# Nanobody mutations against a bacterial polymerase nucleotidyl transferase domain-containing protein

Target: MNEKELLDRVAKVILETAQPRRIVLFGSRARGESNPDSDFDLLVIMPDGTCTEEIDRQIRRRLIDPHVSYDILVLTESGYHEKSQEGWLFFAEIERDGRILYAA

Starting nanobody (both chains numbered sequentially): QVQLQESGGGLVQPGGSLRLSCAASGLDYDYYAMSWYRQAPGKERELVATTYSTIDVTQYADSVKGRFTISRDNAKNTVSLQMNSLKPEDTAVYYCNLELLGLDGDIDYWGQGTQVTVSS

Co-folded model of the target and the binder:
């Protein structure tokens, strides 16, 4: 399964599991610096009031594949906004290199 | 900068079909959604269908599911809406929309609209 097919599958699983505001690819695959073994780094932005730990658990349970590693981060809109303002390099990377896959 | 050109509207009998097309020019950004909206006289503009450049996902308004199909031409930055089993309530001006997807805000472009009239 190629990268596009894996991304399409992951996005569909997320959309069937939750009603996110955005799905963002980040990390090496978003930068075009990946290899077949690279993680799929995904940010799932949910409406405020969402129990993000439960959504994270539900998504991970459905994304079981022994050959693919997913790094999924689930935040609310307010949570992402607060973290993006804290100046952490991790969120600066997402702002710089993130590839929006879905927006509602 | 981005310009949208709709085509394919017209007059059709109930049960008939039409295919709308929307071509985007001046587009130099790869991450976008293209949608069809419609507005009937005296009503608010409503979303009909959406497709994404980024992933193979399509979404439809409940009122058109199973009758309308949105599709994208990968080479031409063109989106089409195949409208089957048309009903009088589908009568509206149909607008093409292109939304540039961004983390700090989205930018919308709109076509001028194309009239679809479904009548006996």
């Amino acid at each position: 399964m190629n990268e596009k097919e894996l991304l399409d599958r992951v996005a569909k699983v997320i959309l069937e599991t939750a009603q996110p505001r955005r799905i963002v690819l980040f990390g090496s695959r978003a930068r075009g610096e990946s290899n077949p073994d690279s993680d799929f780094d995904l940010l799932v932005i949910m409406p405020d009031g969402t129990c993000t730990e439960e959504i994270d658990r539900q998504i991970r349970r459905r994304l079981i594949d022994p050959h693919v590693s997913y790094d999924i981060l689930v935040l609310t809109e307010s949570g992402y906004h607060e973290k993006s303002q804290e100046g952490w390099l991790f969120f600066a990377e997402i702002e710089r290199d993130g590839r929006i896959l879905y927006a509602a | 900068q981005v310009q949208l050109q709709e085509s394919g509207g017209g007059l059709v009998q109930p049960g008939g079909s039409l295919r709308l097309s929307c071509a985007a020019s001046g587009l130099d950004y790869d991450y976008y959604a293209m949608s069809w909206y419609r507005q009937a006289p005296g009503k608010e503009r409503e979303l009909v269908a959406t497709t994404y450049s980024t992933i193979d996902v399509t979404q439809y308004a409940d009122s058109v599911k199973g009758r309308f199909t949105i599709s994208r031409d990968n080479a031409k930055n063109t989106v089409s809406l195949q409208m089957n089993s048309l009903k009088p309530e589908d009568t509206a001006v149909y607008y093409c929309n292109l939304e540039l997807l961004g983390l700090d805000g989205d930018i919308d472009y709109w076509g001028q609209g194309t009239q679809v009239t479904v009548s006996s």

Every structure and outcome here comes from computer prediction, with nothing measured in an assay.

## Candidate 1

What does L103F do in the binder's CDR3?

The modelled interaction gets stronger, and this candidate becomes the parent. Leucine packs against target V24, I94, E95 and I100. Phenylalanine keeps all four and adds G98, while a shift in pose brings binder I55 against target Y102. The broader ring probably covers this largely nonpolar patch more fully.

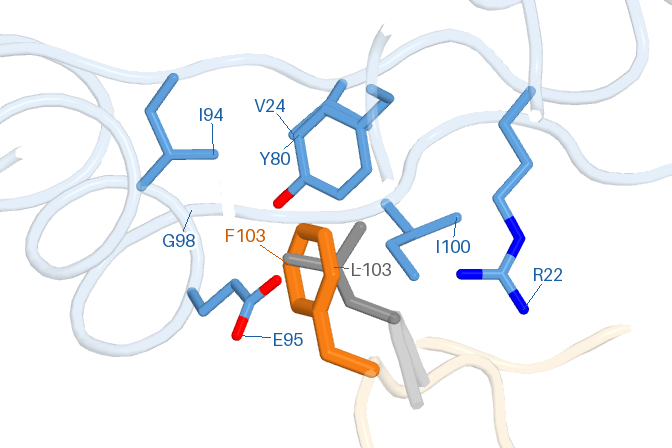
L103F among target V24, I94, E95, G98 and I100, with the old side chain gray, the new one orange and target residues blue. Dashes in these pictures mark polar contacts in a single prediction; a bond that most other predictions lack is treated as absent in the text.

## Candidate 2

How does the neighboring CDR3 position respond to G102P?

Predicted binding is far weaker, so the parent stays. The glycine only grazes target R22 and I100, yet with proline no reliable pose emerges. Proline restricts the backbone and lacks an amide hydrogen, so it may disrupt the loop that positions binder F103.

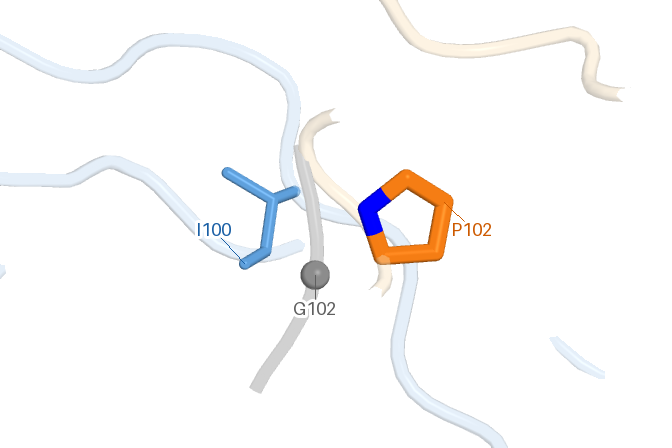
G102P beside target I100, overlaid on the parent's pose.

## Candidate 3

What about G102Y at the same position?

It also underperforms badly in silico and is dropped. Tyrosine retains the amide hydrogen, but the model still cannot place the binder with confidence. Both results suggest that this spot needs glycine's small size or backbone freedom.

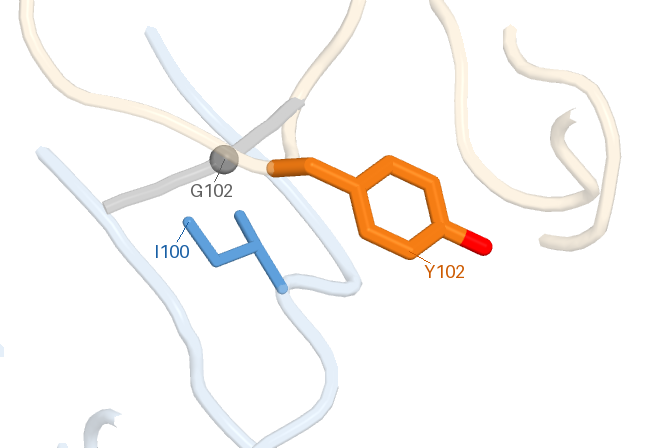
G102Y near target I100, superimposed on the parent's pose.

## Candidate 4

How do Y52V, T54V and V57F act together in CDR2?

They are predicted to destabilize the complex and are not kept. In the parent, binder Y52 and T54 hydrogen-bond to the backbone of target A103 and L101, respectively, and binder V57 rests on target L15. Valine side chains cannot make those bonds, which may help explain why the mutated residues relocate to target W88, L89 and F90.

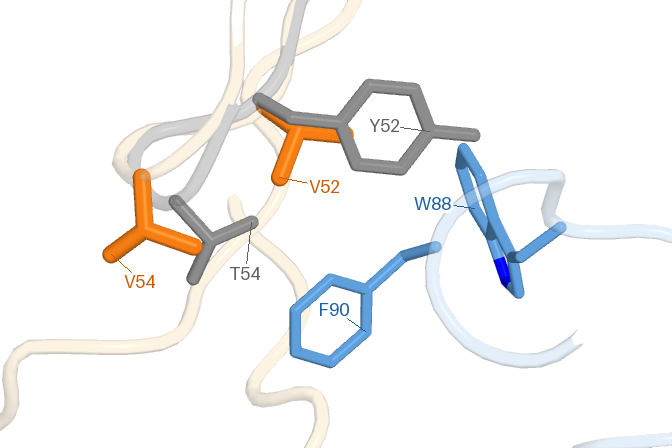
T54V and Y52V with target W88 and F90, the parent overlaid on the new pose.

## Candidate 5

What follows from Y52F and I55L in CDR2, with G102A in CDR3?

Predicted binding is essentially unchanged, and the parent remains. The pose differs, however. Binder F52 exchanges target Y102 and A103 for W88 and F90, while binder L55 leaves target A11, L101 and Y102 for F90 and E93. Binder A102 brushes the target around L73. Even conservative mutations can thus move the modelled binder to another surface.

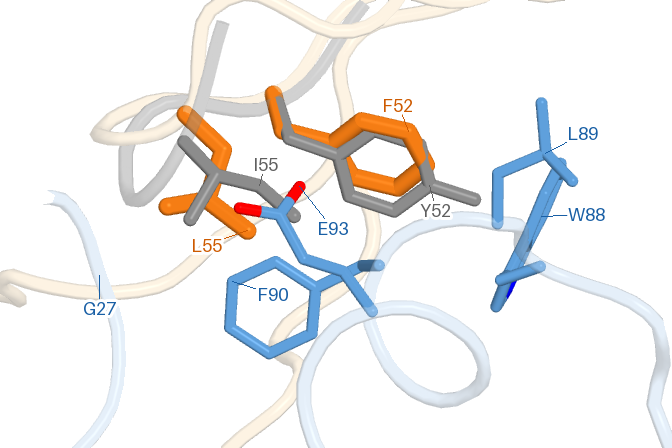
I55L and Y52F near target W88, L89, F90 and E93, the parent overlaid on the new pose.

## Candidate 6

What happens when G102A accompanies I55T and D56E?

The modelled interaction gets weaker, and the set is discarded. Binder D56 loses its backbone hydrogen bond to target D8 and its salt bridge to K12, with E56 finding no lasting partner. In a different pose, binder T55 only skims target F90 and E93. The smaller, more polar threonine may pack less well, but no mutation is isolated.

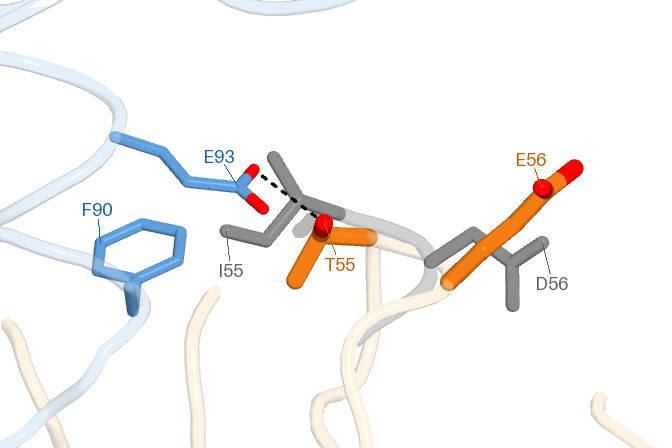
I55T and D56E with target F90 and E93, the parent superimposed on the new pose.

## Candidate 7

How does CDR3 respond to L101Q, G102K and F103T?

This candidate is predicted to bind far more weakly and is set aside, with no dependable pose. In the parent, binder L101 and F103 both press against target I100. Making them polar plausibly sacrifices hydrophobic packing, although replacing the glycine could be enough by itself.

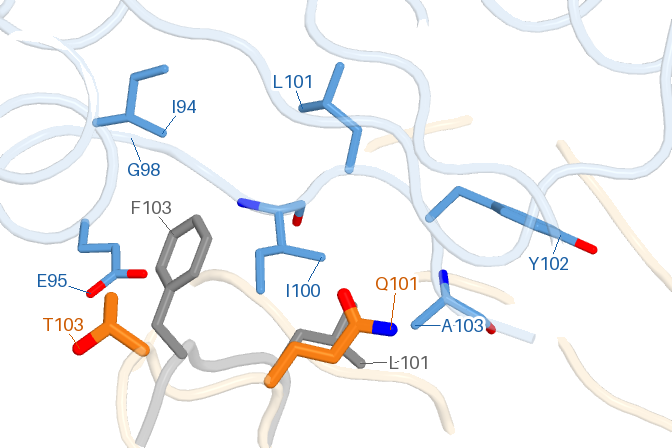
F103T and L101Q near target I94, E95, G98 and I100, overlaid on the parent's pose.

## Candidate 8

What is the effect of Y52F, L101H and F103H?

The combination is predicted to destabilize the complex severely, so the parent stands. No convincing pose appears even though binder G102 is intact. Histidine offers a ring, but its polar nitrogens probably suit target V24, I94 and I100 poorly.

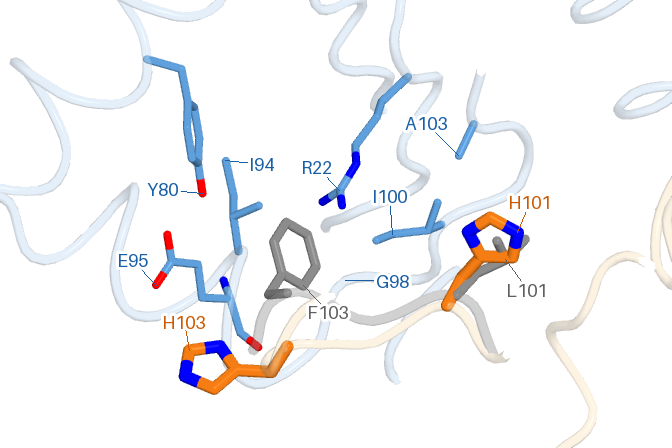
F103H and L101H near target I94, E95 and I100, superimposed on the parent's pose.

## Candidate 9

Where do Y52D, T54V and G102D lead?

They greatly underperform in silico and are not retained. The side chains that bonded to the backbone of target L101 and A103 are gone, as is the binder's ring against target Y102 and its CDR3 glycine. Without a trustworthy pose, these possible causes cannot be separated.

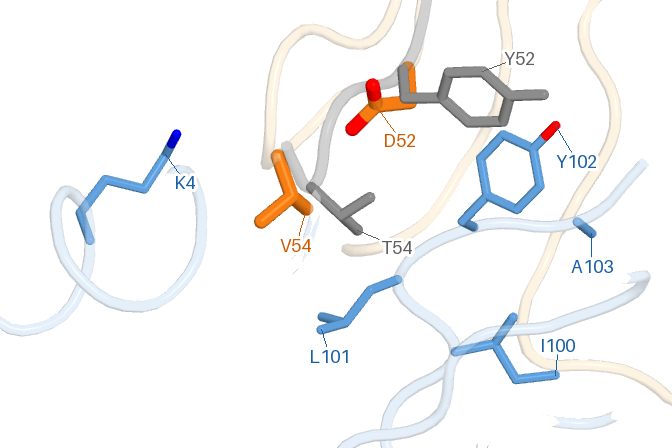
T54V and Y52D beside target L101, Y102 and A103, overlaid on the parent's pose.

## Candidate 10

How does the binder fare with T54F, D56S and G102L?

The modelled interaction gets much weaker, leaving the parent in place. Phenylalanine may crowd target L101, and serine cannot reproduce the salt bridge to target K12. Again the binder's G102 is replaced and the pose is unresolved, so the CDR2 mutations cannot be judged separately.

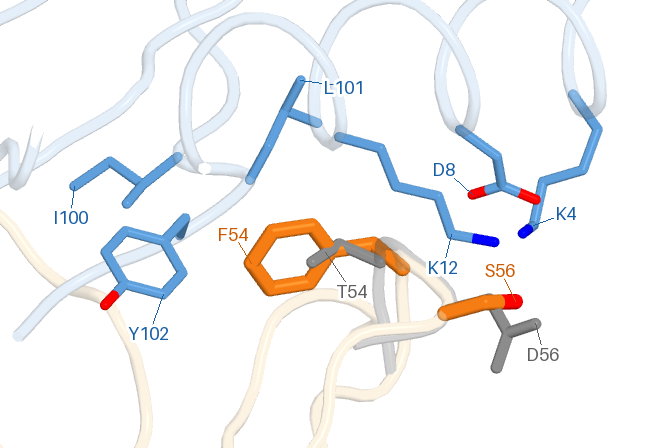
T54F and D56S near target D8, K12 and L101, superimposed on the parent's pose.

## Candidate 11

What does Y31E do in CDR1?

Predicted binding weakens sharply, and the mutation is dropped. Tyrosine both packs against and hydrogen-bonds to target R99. Glutamate might be expected to pair with that arginine, but the binder changes pose, leaving E31 on target L73 near the like-charged D41 and D71. An opposite charge seems a poor substitute for the ring.

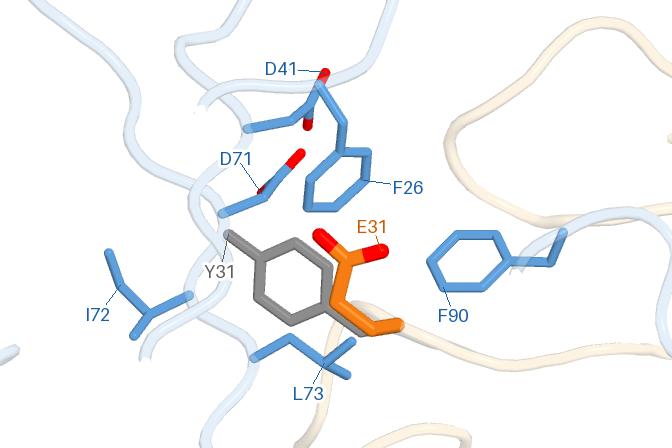
Y31E among target D41, D71 and L73, the parent overlaid on the new pose.

## Candidate 12

How does F103I compare with the parent?

It is predicted to bind more weakly and is not adopted. The binder leaves the patch around target V24, I94 and I100, and its I103 instead makes a backbone hydrogen bond to target K83. Since leucine also occupies the original patch, shape probably matters: isoleucine branches closer to the backbone.

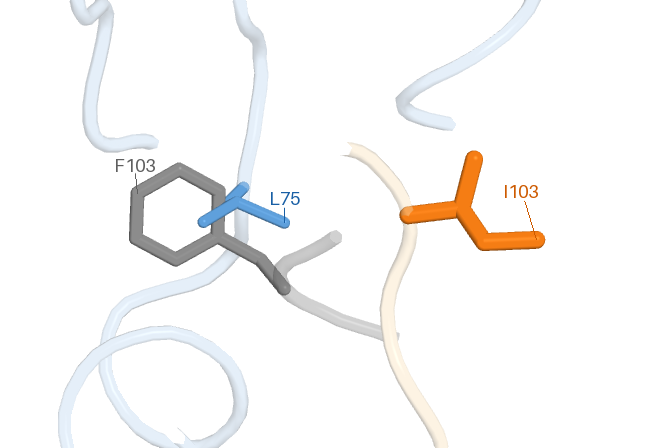
F103I beside target L75, the parent superimposed on the new pose.

## Candidate 13

What comes of pairing Y52F in CDR2 with D104R in CDR3?

The pair outperforms the parent in silico and replaces it. Binder F52 still packs on target Y102, without the hydroxyl's bond to A103. Binder G102 gains a backbone hydrogen bond to target R22, while binder T54 loses its bond to target L101 and I55 loses contact with Y102. Binder position 104 has no stable contact before or after, so the contacts do not clearly explain the gain, and neither mutation can claim it alone.

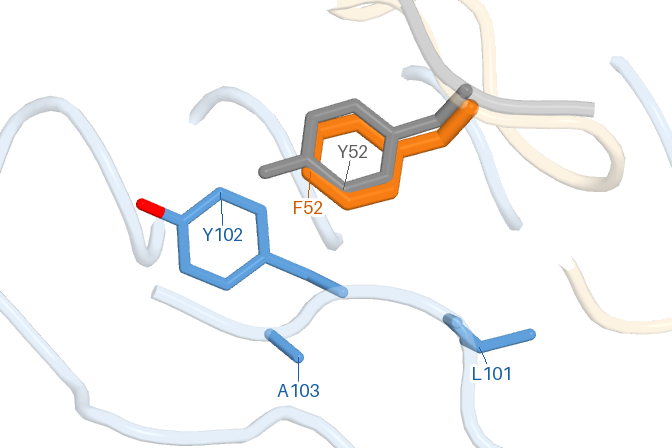
Y52F beside target L101, Y102 and A103.

## Candidate 14

What does Y31F do to this parent?

The modelled interaction gets far weaker, so the parent is unchanged. The ring still lies against target R99, but the hydrogen bond disappears and the pose shifts. In this sequence, the hydroxyl may help hold the binder's orientation.

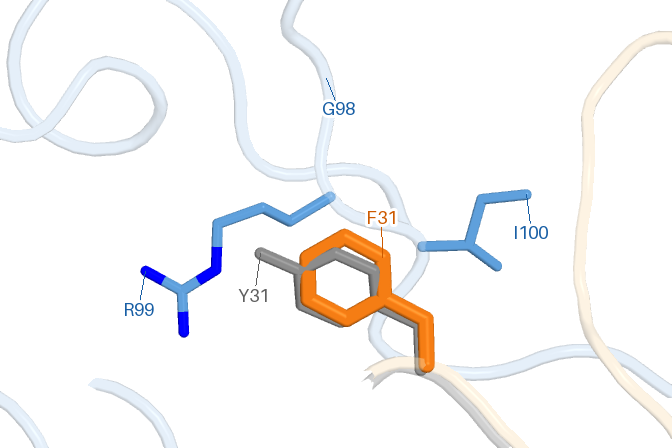
Y31F next to target G98, R99 and I100.

## Candidate 15

How does D106S in CDR3 affect the complex?

It is predicted to destabilize it and is left out. Aspartate forms a salt bridge with target R22, whereas the short, neutral serine makes no persistent contact. The lost charge pair is the likely cause.

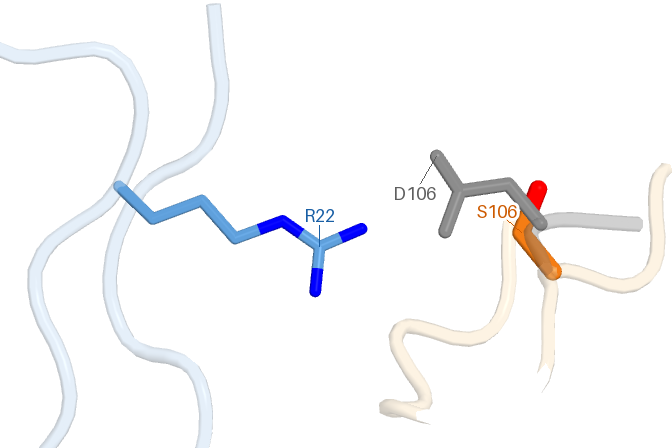
D106S beside target R22.

## Candidate 16

What results from F52S, F103I and D106F together?

The candidate underperforms in silico, and the parent holds. In a shifted pose, binder S52 bonds to the backbone of target L101, and binder F106 packs against target R22, V24, I45, Y80 and I100. But binder I103 only grazes target E95, and the R22 salt bridge, the hydrogen bond to target R99 and packing on target A11 and L15 vanish. The new contacts apparently do not cover these losses.

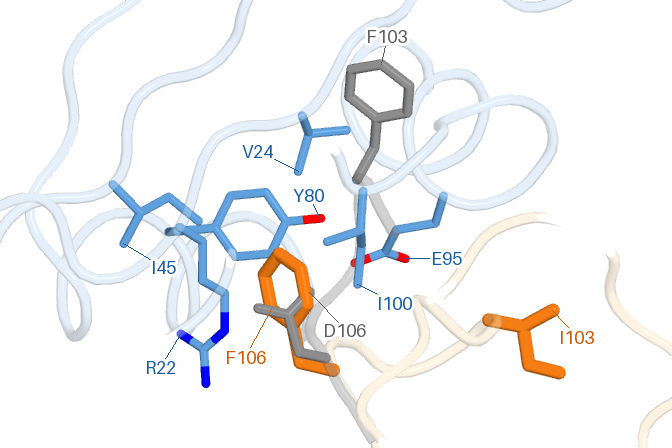
F103I and D106F among target R22, V24, Y80, E95 and I100, the parent overlaid on the new pose.

## Candidate 17

How do D56S and G102P behave together?

Predicted binding is much weaker, with no credible pose, and both are discarded. Serine removes a negative charge near target D8, which could ease repulsion. However, the replaced glycine bonds through its backbone to target R22, and G102P alone already disrupts the earlier parent, so proline is the likelier cause.

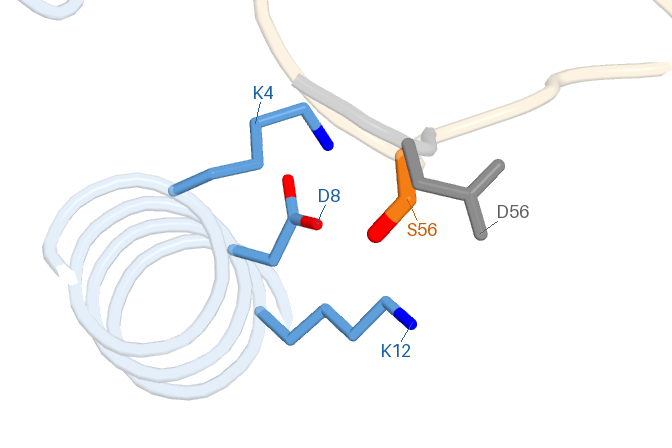
D56S near target K4, D8 and K12, superimposed on the parent's pose.

## Candidate 18

What happens with Y31F and A33S in CDR1, plus E99R in CDR3?

This candidate is predicted to bind more tightly and becomes the parent. Binder F31 keeps its packing on target R99 without the hydrogen bond, and binder positions 33 and 99 have no steady target contact before or after. Because Y31F alone is strongly unfavorable in the model, one or both companions apparently compensate, perhaps through loop shape or charge. The contacts do not show how.

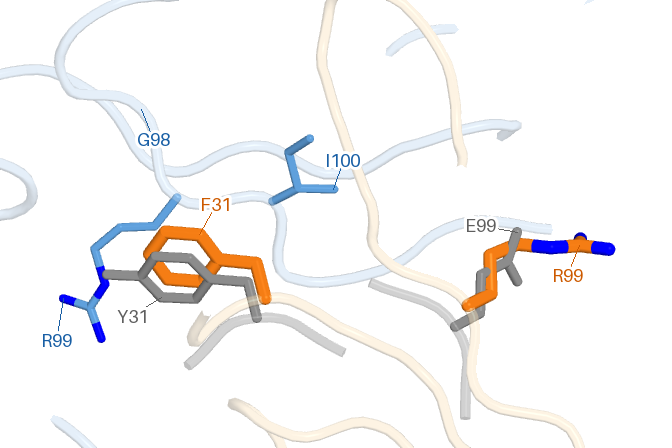
Y31F and E99R with target G98, R99 and I100.

## Candidate 19

What is the effect of F52V with D106E?

The modelled interaction gets far weaker, so neither is kept. The parent's F52 packs against target Y102 and A103, and its D106 pairs with target R22. Valine offers less surface, and glutamate's extra length may misplace the charge, but the pose is too uncertain to say which matters.

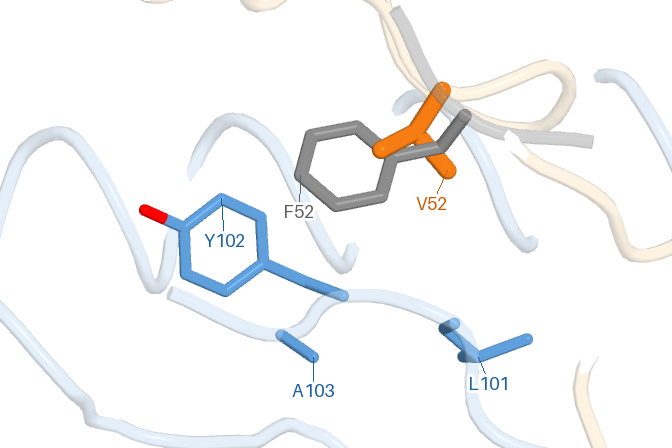
F52V beside target L101, Y102 and A103.

## What the predictions favor

The best design is candidate 18, which carries Y31F, A33S, Y52F, E99R, L103F and D104R. It has a confidently modelled interface and is predicted to bind far more tightly than the starting nanobody.

Final sequence: QVQLQESGGGLVQPGGSLRLSCAASGLDYDFYSMSWYRQAPGKERELVATTFSTIDVTQYADSVKGRFTISRDNAKNTVSLQMNSLKPEDTAVYYCNLRLLGFRGDIDYWGQGTQVTVSS

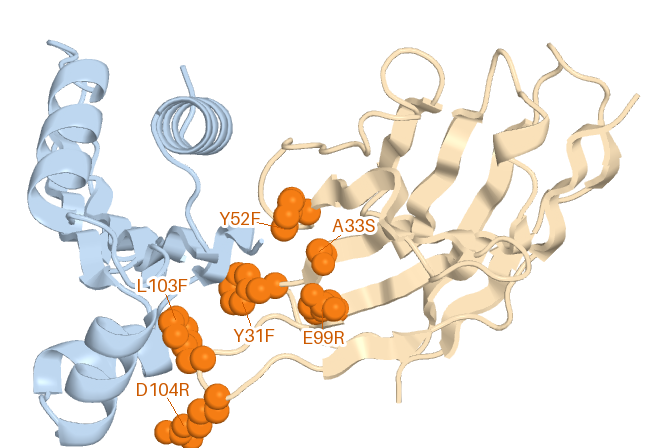
The final complex, with the target pale blue, the binder pale orange and side chains that differ from the start as orange spheres.

In CDR3, the predictions favor phenylalanine at 103 against target V24, I94, E95, G98 and I100. Around it, the binder keeps leucine at 101 on target I100 and A103, glycine at 102 with its backbone bonded to target R22, and aspartate at 106 pairing with the same arginine.

Aromatic rings are favored at binder 31, against target R99, and at binder 52, against target Y102 and A103. The rest of CDR2 covers the target's strand and adjacent helix: T54 and I55 pack on target L101, I55 also on L7, and V57 on L15, while Q59 bonds to target Y102 and D56 pairs with K4. These roles rest on modelled contacts, since none of those binder positions is mutated alone.

The predictions disfavor proline or bulky residues at binder 102, isoleucine at 103, glutamate at 31 and loss of the charge at 106. Polar replacements at binder 101 and 103 also fare poorly, though only tested in combination. Phenylalanine at 31 depends on context and is favored only alongside A33S and E99R.